Biochemist: The binder covers a patch of a DUF218 domain-containing protein from Stappiaceae, where a strand edge lies among helices and loops. Here are the sequences.

Target: MQARVQVALKLWRDGLVARILVTGGQVTGTGQLEAEVMCEGLVAAGVPEEKIVLETRATNTGENVRFSIELLKQLDLYDDIHSVIAVGSASASRRYLMTLERYWPDLVKMLMASNRYPVSADKWHEHPEFAADVLREWNKIQPYLDAGYLKELSPQTCPLID

Starting binder, a 65-residue minibinder: MKKKFKAYEYDKNGKLIKEYLIDEEDVKEILMSSPLSEEVLFKNGKLLPLLKDRETGKSYYIKNE

Here is the predicted structure of the unmutated complex.
């Protein structure tokens, strides 16, 4: 089961979300859209199909946000959405939040990271592929800012539990 | 010249305590010494994906200038 699907299922089962939006137009090796595969996993695990919104055109993170907004407006759901929990890789957390800040600035933004690697995110430097992803994501920030794809997060007081 | 970043340093309660410029080499050192944040949840007060340097115990948000 895909790591993002596992995190979304936990959020659903814990009653933390009312709907799940699955977005992306990438084609898998089997010819299916990745978003459709994830949607099938959610349905098979017991999420009602009517609670899933499926966006299938996006080919990058900016389009994931923009096309999801367009779809939510078409479905008459947009005006009732004030917060989101983004589910994505720990390596890209900052870029996902900055993309949301760019295209959906009035949204309360939260993130729960998924992890497809056999090591925890606090040991990312011990796994070559995980470390490569972290460094790649860090190096994307400046070019994406320069291109206008991101908006910087606002620093503020943040009470740390631990 | 060397690229500068603005560092925002936080205490253990999440209060912003310092702002200053650092260079790319310092950013790399902080990054390599920090775990990744797995949660940025409003309810627990973690609004930013902070870097927590294991060697110094300091927490940072680092942005491009």

Structural biologist: All structures here are modelled, so every effect on binding is a prediction, not a measurement. Residues we name up to position 65 are the binder's, and higher numbers are the target's. Each step is compared with the current lead, initially the starting binder.

Biochemist: First comes glutamine in place of Ser34, a strand residue whose backbone hydrogen-bonds to the target's Trp124. Is the variant expected to keep, gain or lose binding?

Structural biologist: Likely to lose it. No reliable bound arrangement emerges. Glutamine could make the same backbone bond, so the contacts leave the loss unexplained.

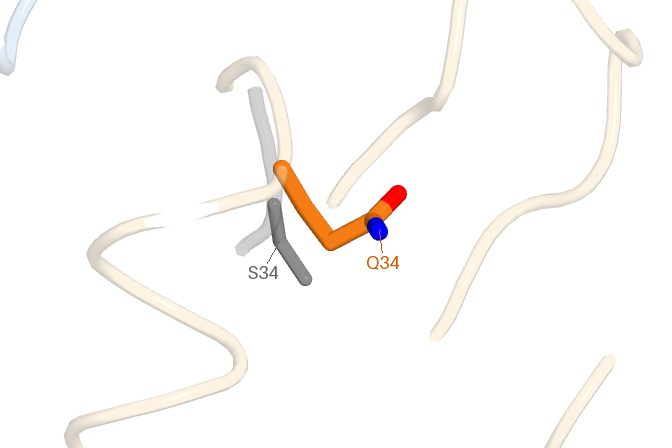
Glutamine in place of Ser34, with old side chains gray, new ones orange and target residues blue, though none is near enough to appear here. Only one of the repeated predictions is pictured each time, with dashes for its possible hydrogen bonds; the text goes by what most predictions agree on, which may be fewer bonds.

Biochemist: Glu38, in a loop, pairs backbones with the target's Ala113 and rests against Ala121. Does leucine in its place weaken the predicted interaction?

Structural biologist: Yes, severely, and the binder cannot be placed with confidence. This loop may prefer a charged side chain to a greasy one.

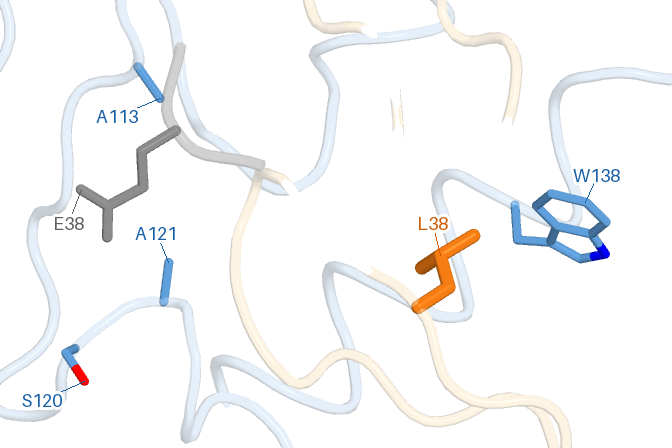
Leucine in place of Glu38, overlaid on the earlier pose near target Ala113 and Ala121.

Biochemist: True or false: proline in place of that same Glu38, with leucine in place of Phe42, which touches the target's Val108, would boost predicted affinity.

Structural biologist: False; it falls steeply, and the docking is uncertain. Proline lacks a backbone NH and could disturb the pairing with Ala113, but either mutation might be responsible.

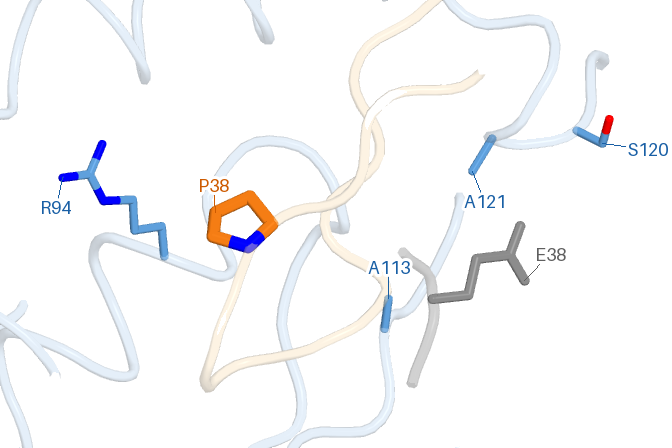
Proline in place of Glu38, overlaid on the earlier pose near target Ala113 and Ala121.

Biochemist: Val40 pairs its strand with the target's Leu111 and nestles against that residue and Leu97. What is expected of threonine in its place?

Structural biologist: A likely loss of binding, with no dependable pose. Threonine has nearly valine's shape, so the cost probably comes from putting a hydroxyl between leucines.

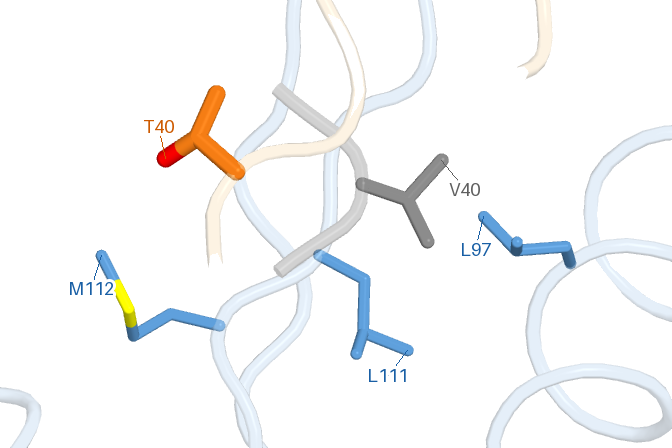
Threonine in place of Val40, overlaid on the earlier pose near target Leu97 and Leu111.

Biochemist: Does serine in place of Leu47, a loop residue that only grazes the target's Cys158, weaken the modelled interaction?

Structural biologist: Yes, greatly, and the complex is poorly defined. So faint a contact hardly explains that. Perhaps leucine supports the binder's own loop.

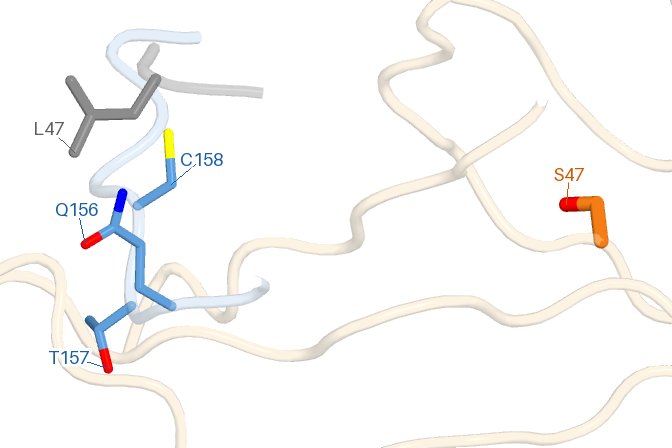
Serine in place of Leu47, overlaid on the earlier pose near target Gln156, Thr157 and Cys158.

Biochemist: Tyr8 lies against the target's Pro155, while Leu50 has no consistent partner on the target. True or false: isoleucine in place of Tyr8 plus tyrosine in place of Leu50 would raise predicted affinity.

Structural biologist: False; it drops sharply, leaving no trustworthy pose. Losing one ring or crowding in another could each do harm, and this step cannot separate them.

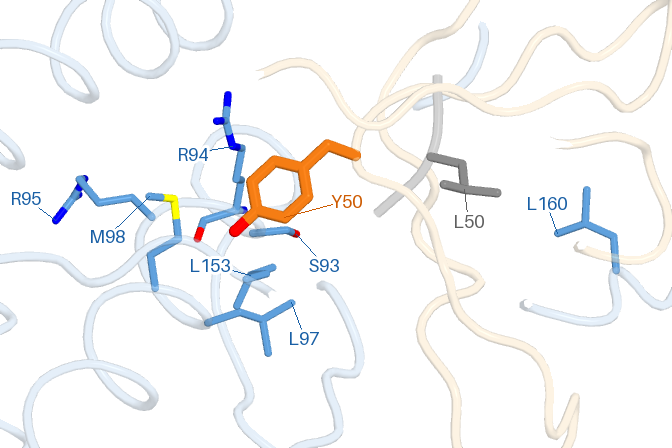
Tyrosine in place of Leu50, overlaid on the earlier pose near target Arg94, Leu97 and Leu153.

Biochemist: With threonine in place of Tyr8 alone, at that Pro155 contact, should we expect binding to hold, rise or fall?

Structural biologist: It is likely to fall a long way, and the binder finds no convincing seat. Aromatic rings stack well on proline, which neither threonine nor isoleucine can imitate.

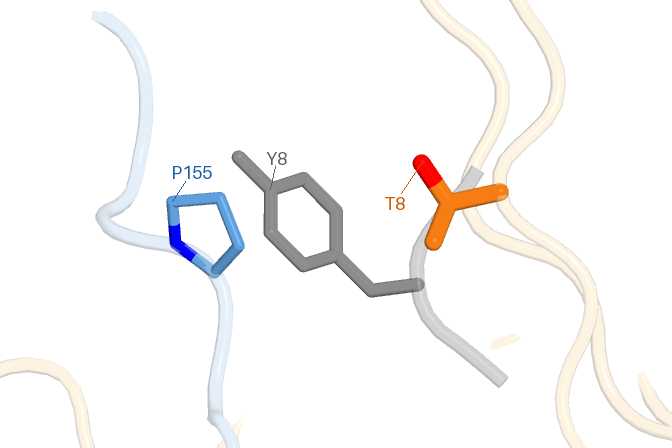
Threonine in place of Tyr8, beside target Pro155.

Biochemist: Next are serine in place of Pro35, which touches the target's Asp122, and tyrosine in place of Leu41, which touches Met110. Both sit in strands. Does the predicted interaction weaken?

Structural biologist: No, it tightens greatly, and this becomes the current lead. Ser35 stays against Asp122, while Tyr41 reaches Ile161 as well as Met110. The binder's Phe5 now meets Trp138 and its Arg54 presses on Asp122 and His125, although Leu36, Leu48 and Pro49 shed some packing. Serine may relax the strand and tyrosine may cover more nonpolar surface, but neither can be credited alone.

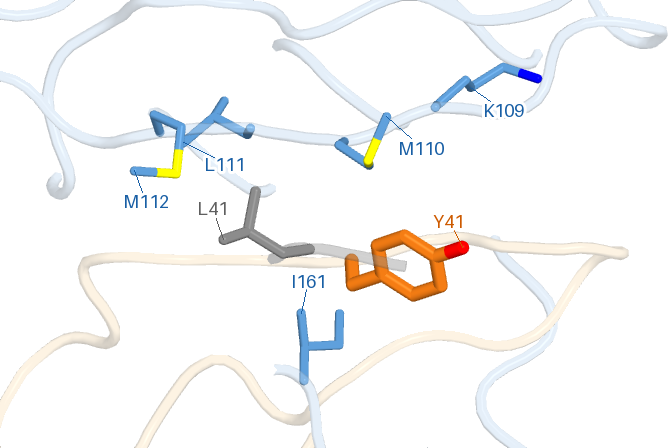
Tyrosine in place of Leu41, near target Met110 and Ile161.

Biochemist: In this lead, Arg54 hydrogen-bonds to the target's His125 and the backbone of Asp122. Asn64 bonds to Arg94 and Gln142 and touches Ile141 and Leu145. True or false: tyrosine in place of Arg54 with isoleucine in place of Asn64 would boost predicted affinity.

Structural biologist: False; it plunges, and no clear binding mode remains. Both mutations probably break polar links, though their shares are unknown.

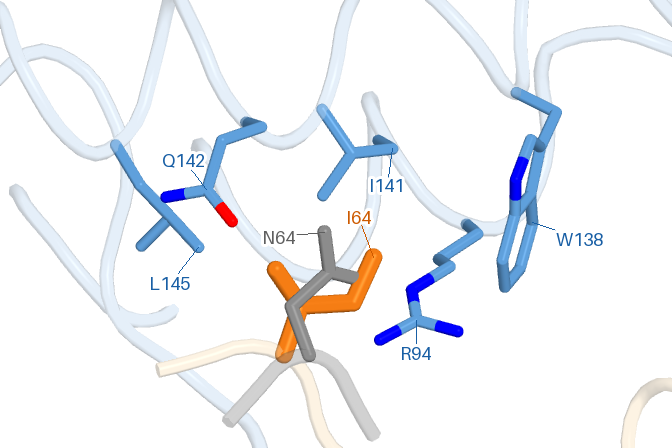
Isoleucine in place of Asn64, near target Arg94, Ile141, Gln142 and Leu145.

Biochemist: Glu38 still pairs with Ala113 and now leans on both it and Ala121. Is histidine in its place expected to keep, gain or lose binding?

Structural biologist: Likely to lose it. Histidine touches both alanines, and the binder's Pro49 regains the target's Leu97, but the backbone bond to Ala113 disappears. Glutamate may hold this loop in a pairing geometry better than any of the replacements so far.

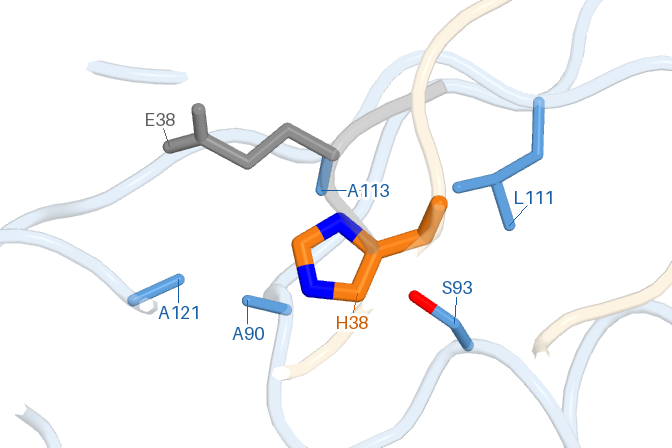
Histidine in place of Glu38, near target Ala113 and Ala121.

Biochemist: Asn13, in a loop, just brushes the target's Leu160, and the helical Leu31 sits against Trp138. Do phenylalanine in place of Asn13 and tryptophan in place of Leu31 weaken the modelled interaction?

Structural biologist: Yes, drastically, with no credible docking. Tryptophan may be too bulky there, but the phenylalanine could equally be at fault.

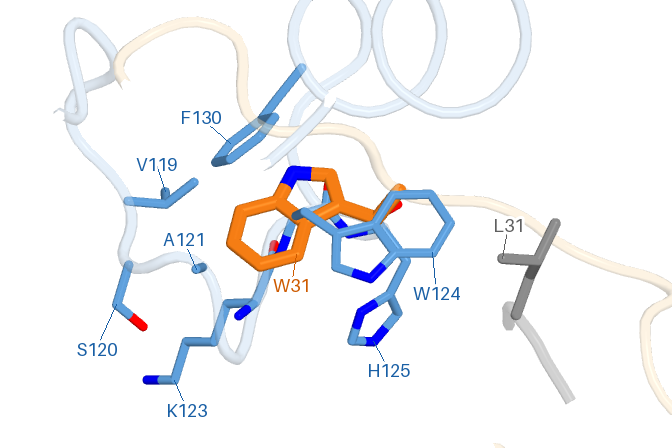
Tryptophan in place of Leu31, overlaid on the earlier pose near target Trp124, His125 and Phe130.

Biochemist: Tyr41 covers the target's Met110 and Ile161, and Leu48 now touches Cys158. True or false: glutamine in place of Tyr41 with alanine in place of Leu48 would lift predicted affinity.

Structural biologist: False; it stays about level, so the current lead stands. Gln41 keeps only Met110, Ala48 has no lasting contact, and the binder's Arg54 stops packing against Asp122. Unless the mutations offset each other, neither the ring at 41 nor the bulk at 48 seems essential.

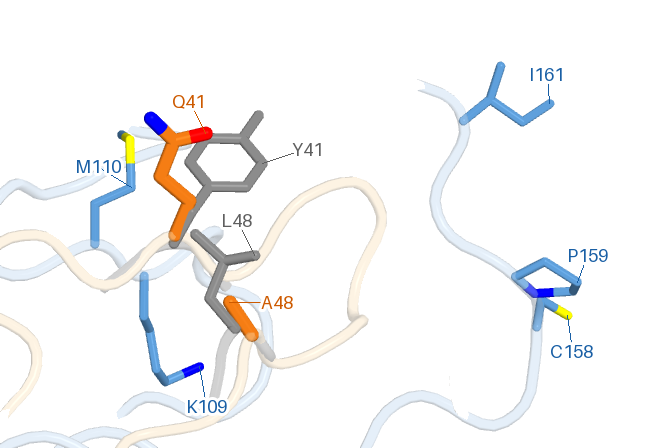
Glutamine in place of Tyr41 and alanine in place of Leu48, near target Met110, Cys158 and Ile161.

Biochemist: In the current lead, Leu50 rests on the target's Arg94. Which way is binding expected to go with glutamate in its place?

Structural biologist: Far down, and the binder's position becomes doubtful. A salt bridge might seem possible, but leucine probably fits against the arginine's hydrocarbon stem, where a partly buried charge would be costly.

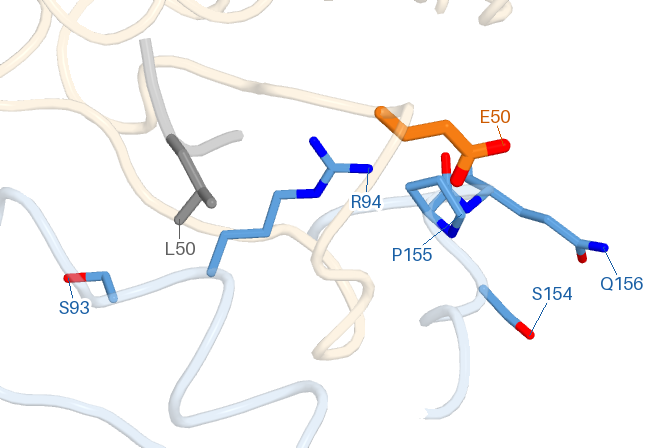
Glutamate in place of Leu50, overlaid on the earlier pose near target Ser93 and Arg94.

Biochemist: Leu36 tucks against the target's Ala90, Trp124 and Phe130 and pairs backbones with Ala121. Does glutamine in its place weaken the predicted interaction?

Structural biologist: Yes, heavily, and no pose is well supported. This largely aromatic pocket probably offers little to compensate an amide for leaving water.

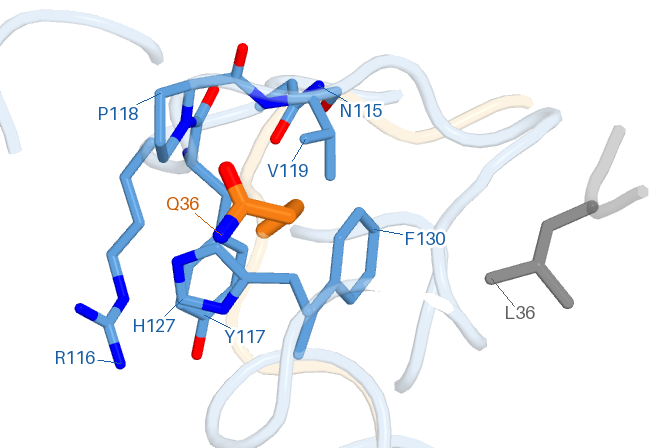
Glutamine in place of Leu36, overlaid on the earlier pose near target Tyr117, Val119 and Phe130.

Biochemist: Val40 still lies by the target's Leu97 and Leu111, and Lys63 touches Glu152. True or false: isoleucine in place of Val40 with leucine in place of Lys63 would boost predicted affinity.

Structural biologist: False; it goes down steeply, without a reliable complex. Position 40 may be particular about size as well as polarity, or losing a positive charge beside Glu152 may be what hurts.

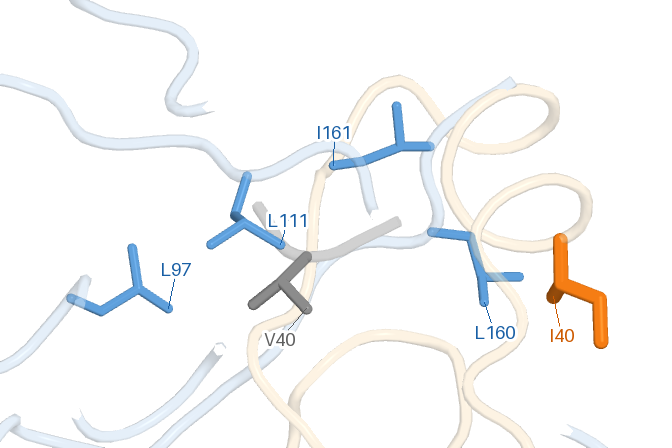
Isoleucine in place of Val40, overlaid on the earlier pose near target Leu97 and Leu111.

Biochemist: Tyr61, in a strand, hydrogen-bonds to the target's Arg94 and Glu152 and also lies against Leu153 and Pro155. Is tryptophan in its place expected to keep, gain or lose binding?

Structural biologist: Likely to lose a great deal, with the docking unresolved. Tryptophan is larger and lacks the hydroxyl that apparently links those charged neighbors.

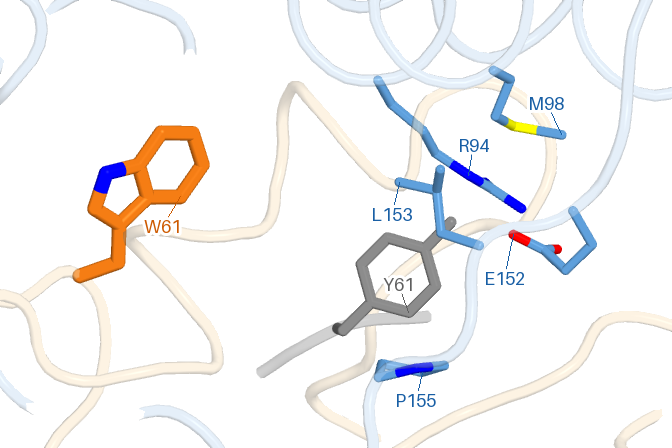
Tryptophan in place of Tyr61, overlaid on the earlier pose near target Arg94, Glu152, Leu153 and Pro155.

Biochemist: Phe42 now rests against the target's Lys109. Does tyrosine in its place weaken the predicted interaction?

Structural biologist: No, it clearly tightens, making this the current lead. Tyr42 pairs backbones with Lys109, touches Leu153 and hydrogen-bonds to the backbone of Ser154. The binder's Gly45 gains a backbone bond to Gln156, Tyr41 reaches Val108, and Arg54 forms a salt bridge with Asp122, while Leu48 leaves Cys158. The added hydroxyl probably anchors the ring and helps align the strand.

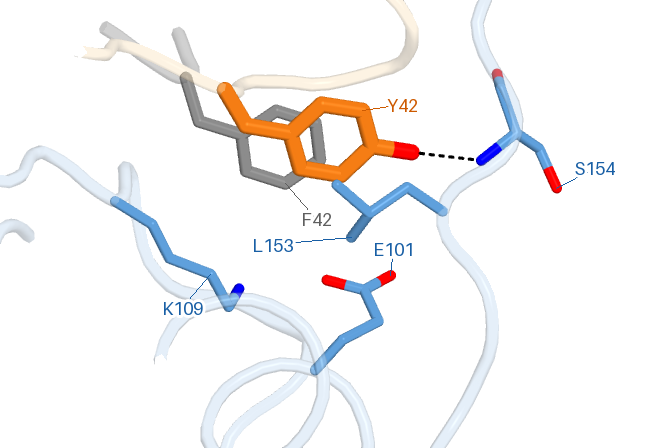
Tyrosine in place of Phe42, near target Lys109, Leu153 and Ser154.

Biochemist: Which design comes out best overall?

Structural biologist: That one, carrying serine in place of Pro35, tyrosine in place of Leu41 and tyrosine in place of Phe42. Its interface is confidently modelled, and it is predicted to bind far better than the start.

Final binder: MKKKFKAYEYDKNGKLIKEYLIDEEDVKEILMSSSLSEEVYYKNGKLLPLLKDRETGKSYYIKNE

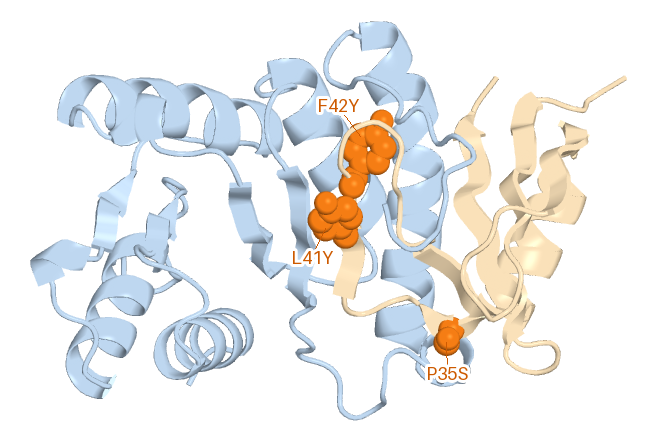
The final complex, with the target pale blue, the binder pale orange and side chains that differ from the start as orange spheres.

Biochemist: So what does this target want from a binder?

Structural biologist: The predictions favor backbone pairing from binder positions 38, 40 and 42 to the target's Ala113, Leu111 and Lys109. They favor compact nonpolar side chains at the greasy spots: Leu36 by Trp124 and Phe130, Val40 by Leu97, and Leu50 by Arg94. Tyrosine suits position 8, against Pro155, and positions 42 and 61, where it can both pack and hydrogen-bond.

Ser34, Glu38 and Leu47 are best kept, though the reasons are less clear. The polar links of Arg54 and Asn64 look worth preserving, and Ser35 with Tyr41 looks helpful, but that evidence comes from paired mutations. Positions 41 and 48 appear more forgiving. The predictions warn against polar groups at 36, 40 and 50, losing the ring at 8, and enlarging the ring at 61.